# A Nanobody Against a Clostridial eL8/eL30/eS12/Gadd45 Domain Protein

The target, a ribosomal protein eL8/eL30/eS12/Gadd45 domain-containing protein from Clostridia: MDKFLNFLGLTKRAGKLLEGYNKCEEEMKRSKIYLFIFSNSISNRSKDKFVKYCEQYDIPYIDNFSKEELGYSVGRCEINILGVTDENMAEKLLSYSNNN

The starting nanobody: QVQLQESGGGLVQAGGSLRLSCAASGRTSGLFLMGWYRQAPGKEREFVATILRTGITNYADSVKGRFTISRDNAKNTVYLQMNSLKPEDTAVYYCAAFGASLAGINTRPPSEVAYWGQGTQVTVSS

Computed backbone of the complex, before any changes:
Amino acid sequence: MDKFLNFLGLTKRAGKLLEGYNKCEEEMKRSKIYLFIFSNSISNRSKDKFVKYCEQYDIPYIDNFSKEELGYSVGRCEINILGVTDENMAEKLLSYSNNN
Amino acid sequence: QVQLQESGGGLVQAGGSLRLSCAASGRTSGLFLMGWYRQAPGKEREFVATILRTGITNYADSVKGRFTISRDNAKNTVYLQMNSLKPEDTAVYYCAAFGASLAGINTRPPSEVAYWGQGTQVTVSS
Repeated sequence: MDKFLNFLGLTKRAGKLLEGYNKCEEEMKRSKIYLFIFSNSISNRSKDKFVKYCEQYDIPYIDNFSKEELGYSVGRCEINILGVTDENMAEKLLSYSNNN
Repeated sequence: QVQLQESGGGLVQAGGSLRLSCAASGRTSGLFLMGWYRQAPGKEREFVATILRTGITNYADSVKGRFTISRDNAKNTVYLQMNSLKPEDTAVYYCAAFGASLAGINTRPPSEVAYWGQGTQVTVSS
């Protein structure tokens, strides 16, 4: 069981997870997003728009999970883009990606 | 644009200690992950340690228990305290900083590093 994916479920239950392209695109203009998570199969066009935004505003991102893995963690069949709107939860997720 | 400047290298006897520093300047607001790598003569550059902005660390097995990485976010500076040094620790030590892409694996090959320092020599005599 992957600690990162389990914590995504907690992040959603806490109301701190943006789910999908449209929700992330709308909200990034209104509030701070602390971490983006892309599936490893997201289209280059969609990813490039968000990556440029991440680089402009110094937002880290992770892109090593399948859309099915991400979807399952949040109660969906699949999903390509997630945004984390809580700084402490984003830092916790990042810690799972860096830990042995 | 980020510049990294190492200091603190030198010559030390086996069993001794050194403390390396790496000062980051330029656009440092996006430096969530920083670390240290080393390169011995005739060998490839290898991972030593990384540290997240939050203080969470990761170490190569060969240095666990002897080396401690730390950071001062206010000074944009990362440190490597090296204790119980061995001749096999002899290498050029490089400060490393990573960009926004933080792929989700623990091992950070040199190809993923966005910015390198110029390196500082550490020599451990027997």

The site combined a target loop, D58 to N64, with helical residues C54 to Y57 and the C-terminal region from E91 onward. The loop offered backbone hydrogen-bonding groups and nonpolar side chains between two acids, D58 and D63. The binder's CDR1 lay near target D58, its CDR2 against the C-terminal helix, and its CDR3 along the backbone of target Y61.

Residues are numbered sequentially along each chain, without an antibody numbering scheme. Each variant was compared with its parent, the best design up to that point. All structures and binding effects were computed rather than measured, and may not hold in an experiment.

## L52Y and N58L

The variant combining L52Y and N58L was predicted to bind more weakly and was set aside. In CDR2, L52 had rested against target L94, S95 and N98, while binder N58 only grazed target N98. The variant could not be placed reliably. Tyrosine may have fitted the helix less well than leucine, but the two mutations were not tested separately.

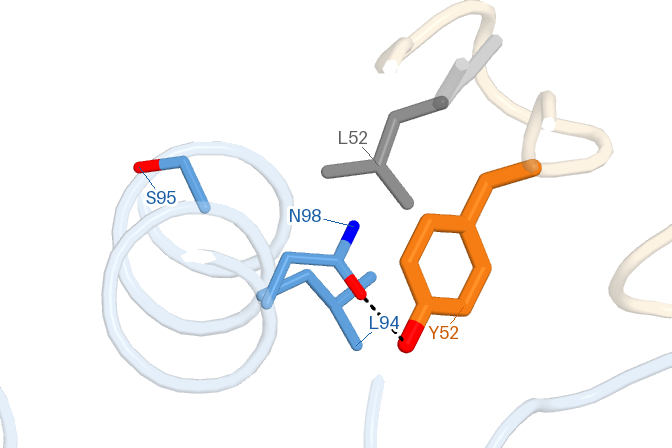
L52Y beside target L94, S95 and N98, with the old side chain gray, the new one orange and target residues blue. Here and below, any dashes link polar atoms that lie close in one sampled model; the discussion ignores those that don't recur across predictions.

## Y59Q

Y59Q left predicted binding essentially unchanged, and the parent was retained. Neither residue at this CDR2 position made a lasting contact with the target, which probably explains the tolerance. Elsewhere, binder N106 lost its hydrogen bond to the backbone of target N100 at no evident cost.

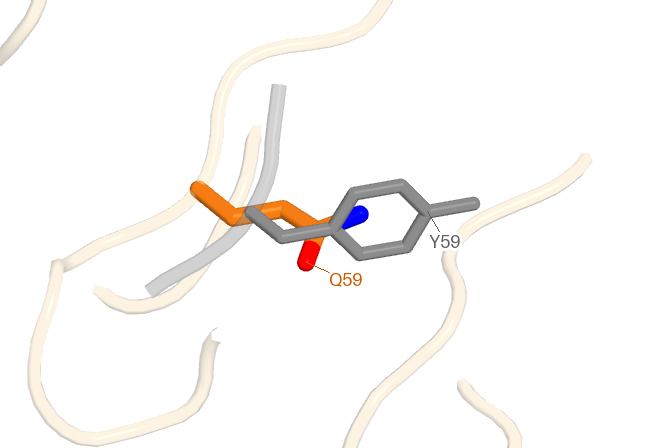
Y59Q, with no target residue near enough to be drawn.

## L52N and N106T

With L52N and N106T, the design ranked far worse and was dropped. Binder L52 had supplied nonpolar surface to the C-terminal helix, and N106 in CDR3 had hydrogen-bonded to the target's last residues, N99 and N100. No dependable binding geometry emerged. A polar amide beside target L94 could have been costly, although the threonine may also have contributed.

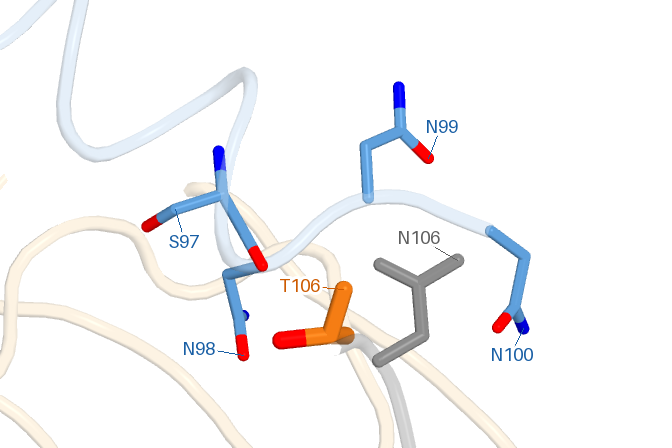
N106T, overlaid on the parent's pose, with target S97, N98, N99 and N100.

## N106H

The N106H variant ranked about level with the parent, which stayed in place. Histidine gave up the hydrogen bonds to the target's tail and only brushed target S97 and N99. Those bonds therefore seemed dispensable, as solvent-exposed bonds often are. This cast suspicion on L52N in the preceding pair, though threonine need not behave like histidine.

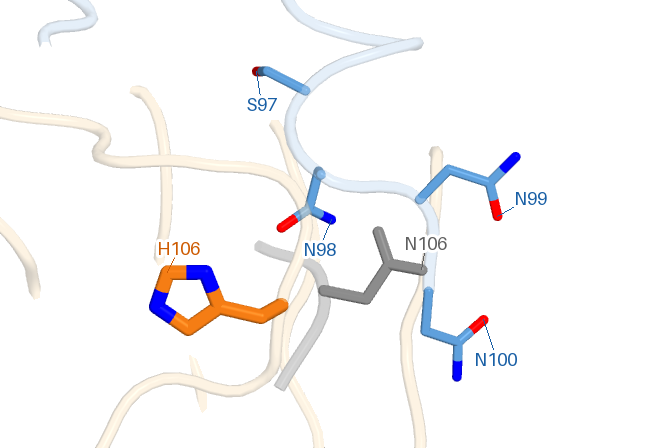
N106H beside target S97, N98, N99 and N100.

## A100N

Predicted binding improved with A100N, and this variant became the parent. The CDR3 alanine had lain against target Y61 and shared a main-chain hydrogen bond with it. Asparagine preserved both interactions, reached target I59 and hydrogen-bonded to its backbone. A side-chain amide can donate to an exposed carbonyl, so the gain plausibly came from a second anchor on the loop.

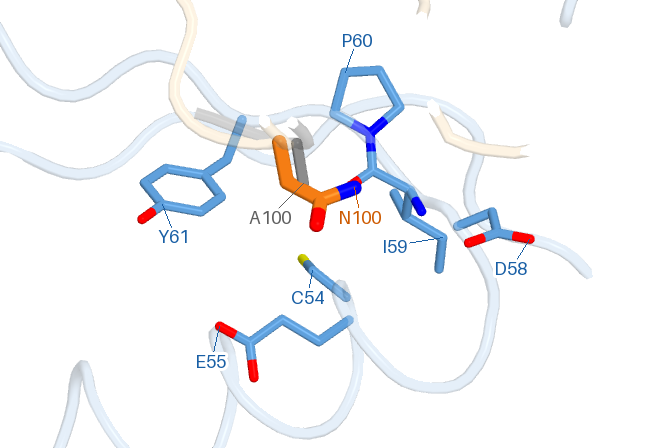
A100N among target C54, E55 and D58 to Y61.

## T50Y and L52A

Together, T50Y and L52A greatly underperformed in silico, and neither was kept. In the parent's CDR2, T50 had hydrogen-bonded to target N98, and L52 had contacted target S95 and N98. The variant's placement was too uncertain to read new contacts. Added bulk at 50 or lost surface at 52 could each have spoiled the fit against the helix.

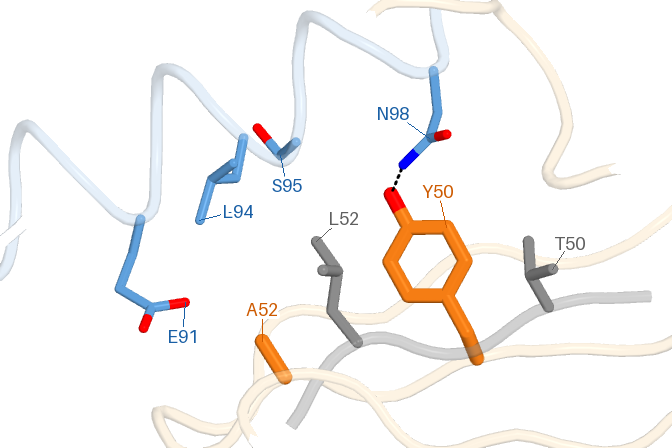
L52A and T50Y facing target E91, L94, S95 and N98.

## R53W and S101K

The variant carrying R53W and S101K was predicted to bind more tightly, and both mutations were carried forward. In CDR2, R53 had lacked a stable partner, whereas tryptophan lay against target L94. In CDR3, lysine retained the serine's contact with target Y61 and added a salt bridge to target D63, despite approaching the like charge of target K47.

Nonpolar burial and charge pairing were both plausible benefits, but their shares were unresolved. Neighboring contacts also shifted: binder F32 reached target I59, for example, while binder L52 left target S95.

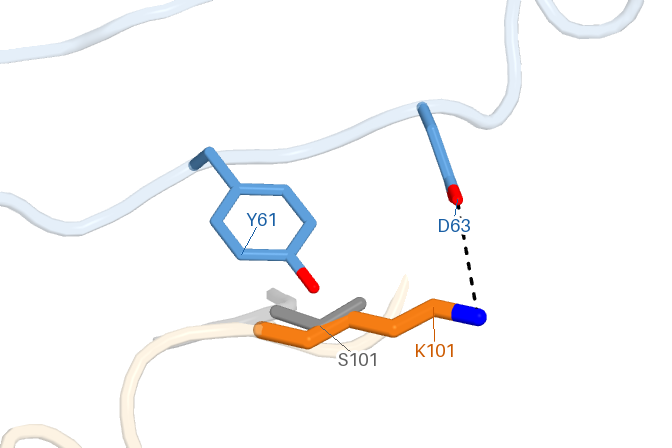
S101K beside target Y61 and D63.

## A103S

A103S ranked better and was adopted into the parent. The CDR3 alanine had made only glancing contact with target I62. Serine settled against target I62 and N64 and formed hydrogen bonds with both the backbone and side chain of target D63. Its small hydroxyl apparently reached these polar groups without crowding the loop.

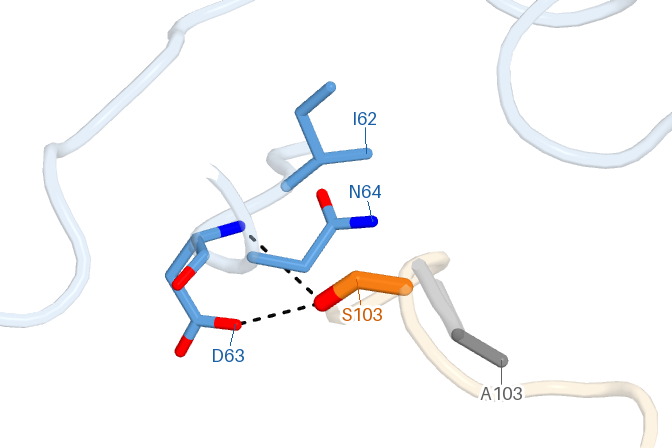
A103S next to target I62, D63 and N64.

## S103L

S103L reduced predicted binding, so serine stayed. Leucine lost the hydrogen bonds to target D63 and the packing on I62 and N64, merely skimming target D63 and S97. With both alanine and leucine ranking below serine, the position seemed to reward a compact hydrogen-bonding group over nonpolar surface.

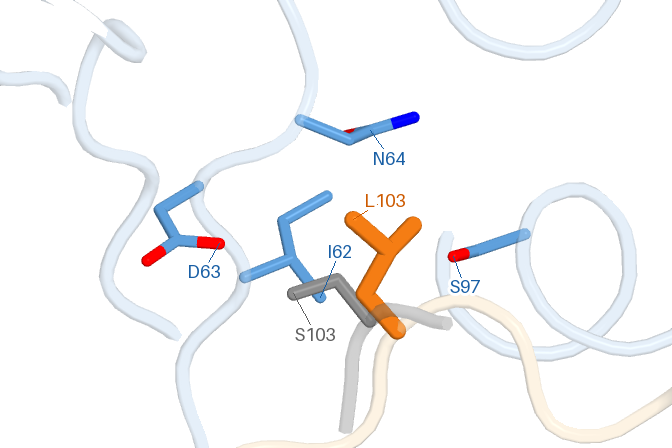
S103L with target I62, D63, N64 and S97.

## S29H

Weaker binding was predicted for S29H, which was not retained. The CDR1 serine had hydrogen-bonded to target D58, whereas histidine only leaned against it. Although imidazole can donate a hydrogen bond, the larger ring probably could not present its donor where the hydroxyl had been.

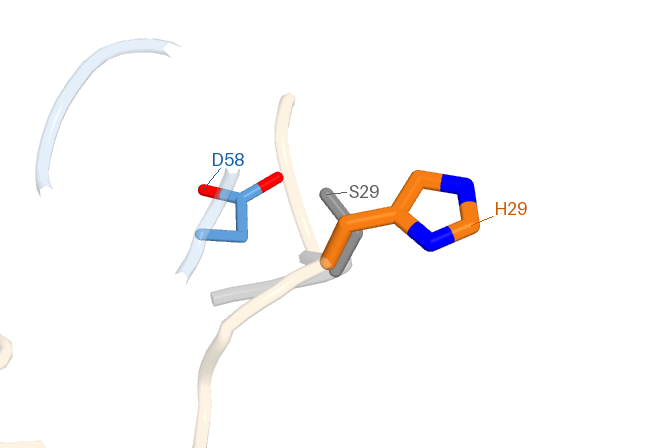
S29H beside target D58.

## F32M and K101M

The pairing of F32M with K101M ranked far below the parent and was discarded. F32 in CDR1 had covered target D58, I59 and P60, while binder K101 had paired with target D63. The variant yielded no trustworthy pose. Methionine offers neither a flat ring nor a charge, so either loss, or both, could have mattered.

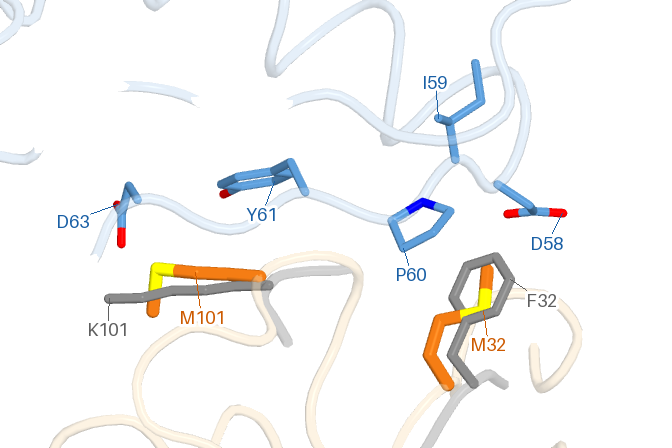
F32M and K101M with target D58 to Y61 and D63.

## N100D

Predicted binding fell sharply with N100D, and the parent stood. The binder's asparagine had hydrogen-bonded to the backbone of target I59; with aspartate, the complex could not be modelled with confidence. Aspartate has nearly the same shape but lacks the amide donor. It would presumably have set a negative charge against a carbonyl, close to the target's acidic E55 and D58.

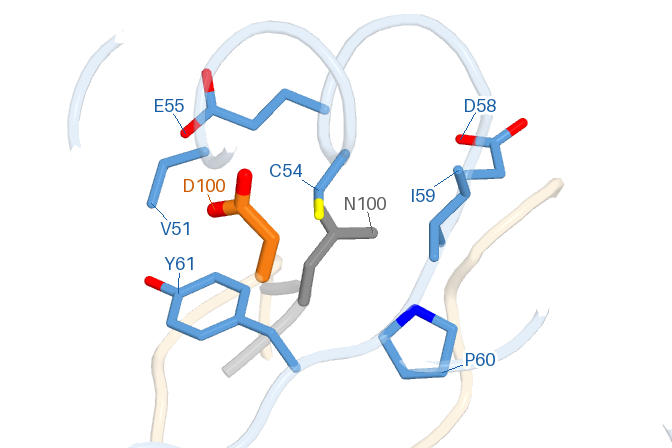
N100D, overlaid on the parent's pose, with target residues including E55, D58, I59 and Y61.

## L102I

L102I made no appreciable difference to predicted binding, and leucine was kept. Both CDR3 residues contacted target P60 and L94 and maintained the main-chain bond with target Y61. Isoleucine added contact with target I62 but lost a backbone hydrogen bond to target N98. Either aliphatic shape seemed able to bridge the loop and helix.

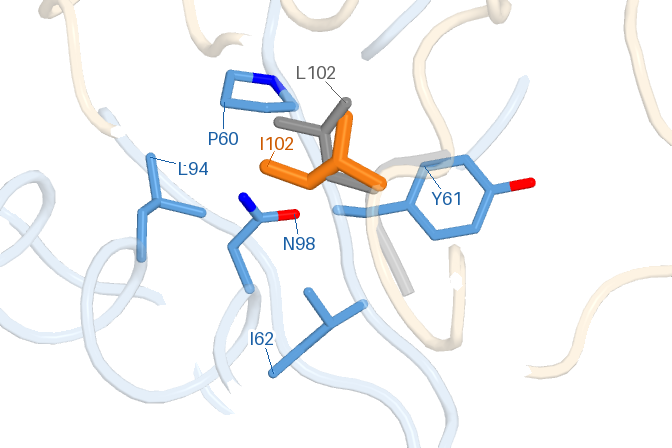
L102I among target P60, Y61, I62, L94 and N98.

## R27L

The R27L variant underperformed in silico and went no further. The CDR1 arginine had formed a salt bridge with target D58 and hydrogen bonds to the backbone of target E55 and Q56. Leucine found no lasting contact. Carbonyls at a helix end, beside an acid, generally suit a positively charged donor, which likely explains the preference.

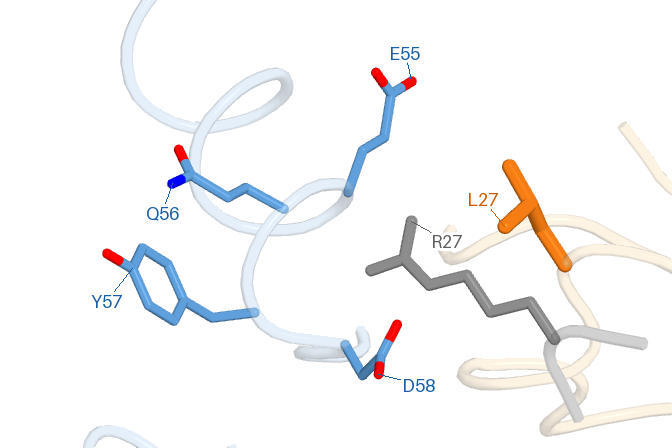
R27L near target E55, Q56, Y57 and D58.

## L102H and I105H

L102H with I105H was predicted to bind far more weakly, leaving the parent in place. In CDR3, H102 kept the contacts with target P60, Y61 and L94 but lost the bond to target N98. Binder residue 105 moved from target N98 to N64 and F65.

The pose shifted, and although new hydrogen bonds appeared, binder S103 lost its hold on target I62 and the D63 backbone. Polar rings may have suited these positions less well than aliphatic chains, but neither mutation was isolated.

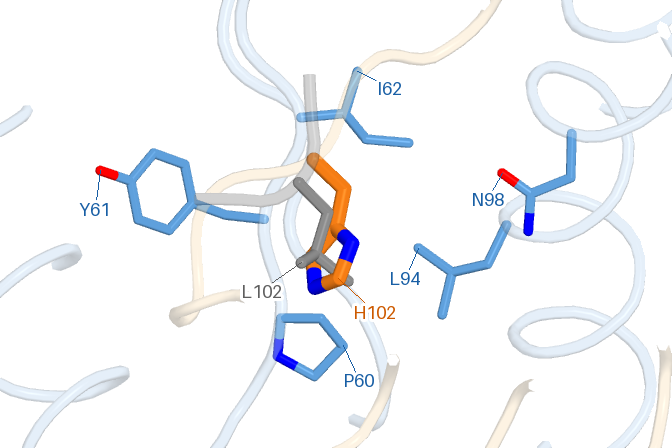
L102H among target P60, Y61, I62, L94 and N98.

## K101V

K101V ranked far worse and was not taken forward. Valine still touched target Y61, but the lysine's packing and salt bridge with target D63 disappeared. This single mutation suggested that lysine's reach and charge mattered greatly, though valine's branched shape may have carried a cost of its own.

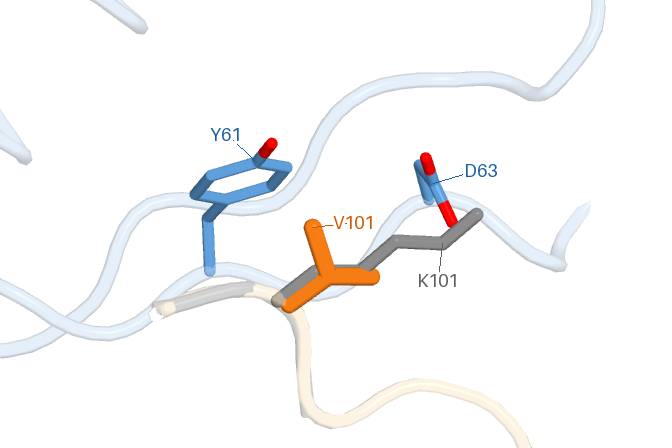
K101V beside target Y61 and D63.

## R53W, A100N, S101K and A103S in combination

The best design overall carried these four mutations: QVQLQESGGGLVQAGGSLRLSCAASGRTSGLFLMGWYRQAPGKEREFVATILWTGITNYADSVKGRFTISRDNAKNTVYLQMNSLKPEDTAVYYCAAFGNKLSGINTRPPSEVAYWGQGTQVTVSS

It ranked far better than the starting nanobody, and its interface was predicted with moderate confidence.

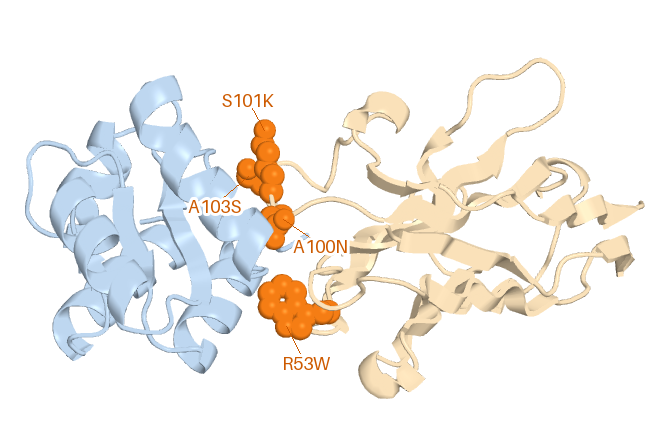
The final complex, with the target pale blue, the binder pale orange and side chains that differ from the start as orange spheres.

The predictions favored a CDR3 that paired with the backbone of target Y61 and matched the surrounding loop. On the binder, this meant a neutral amide donor at 100, a long cation at 101, an aliphatic residue at 102 and a small hydroxyl at 103. In CDR1, they favored arginine at 27 and serine at 29, both engaging target D58. Binder F32, W53 and I105 supplied nonpolar packing, although each was changed only alongside another mutation.

Binder positions 59 and 106 tolerated the single substitutions tried, whereas every pair that replaced L52 ranked lower. Above all, the predictions argued against an acid at binder position 100, bulky replacements for the serines at 29 and 103, and removal of the positive charges facing target D58 and D63.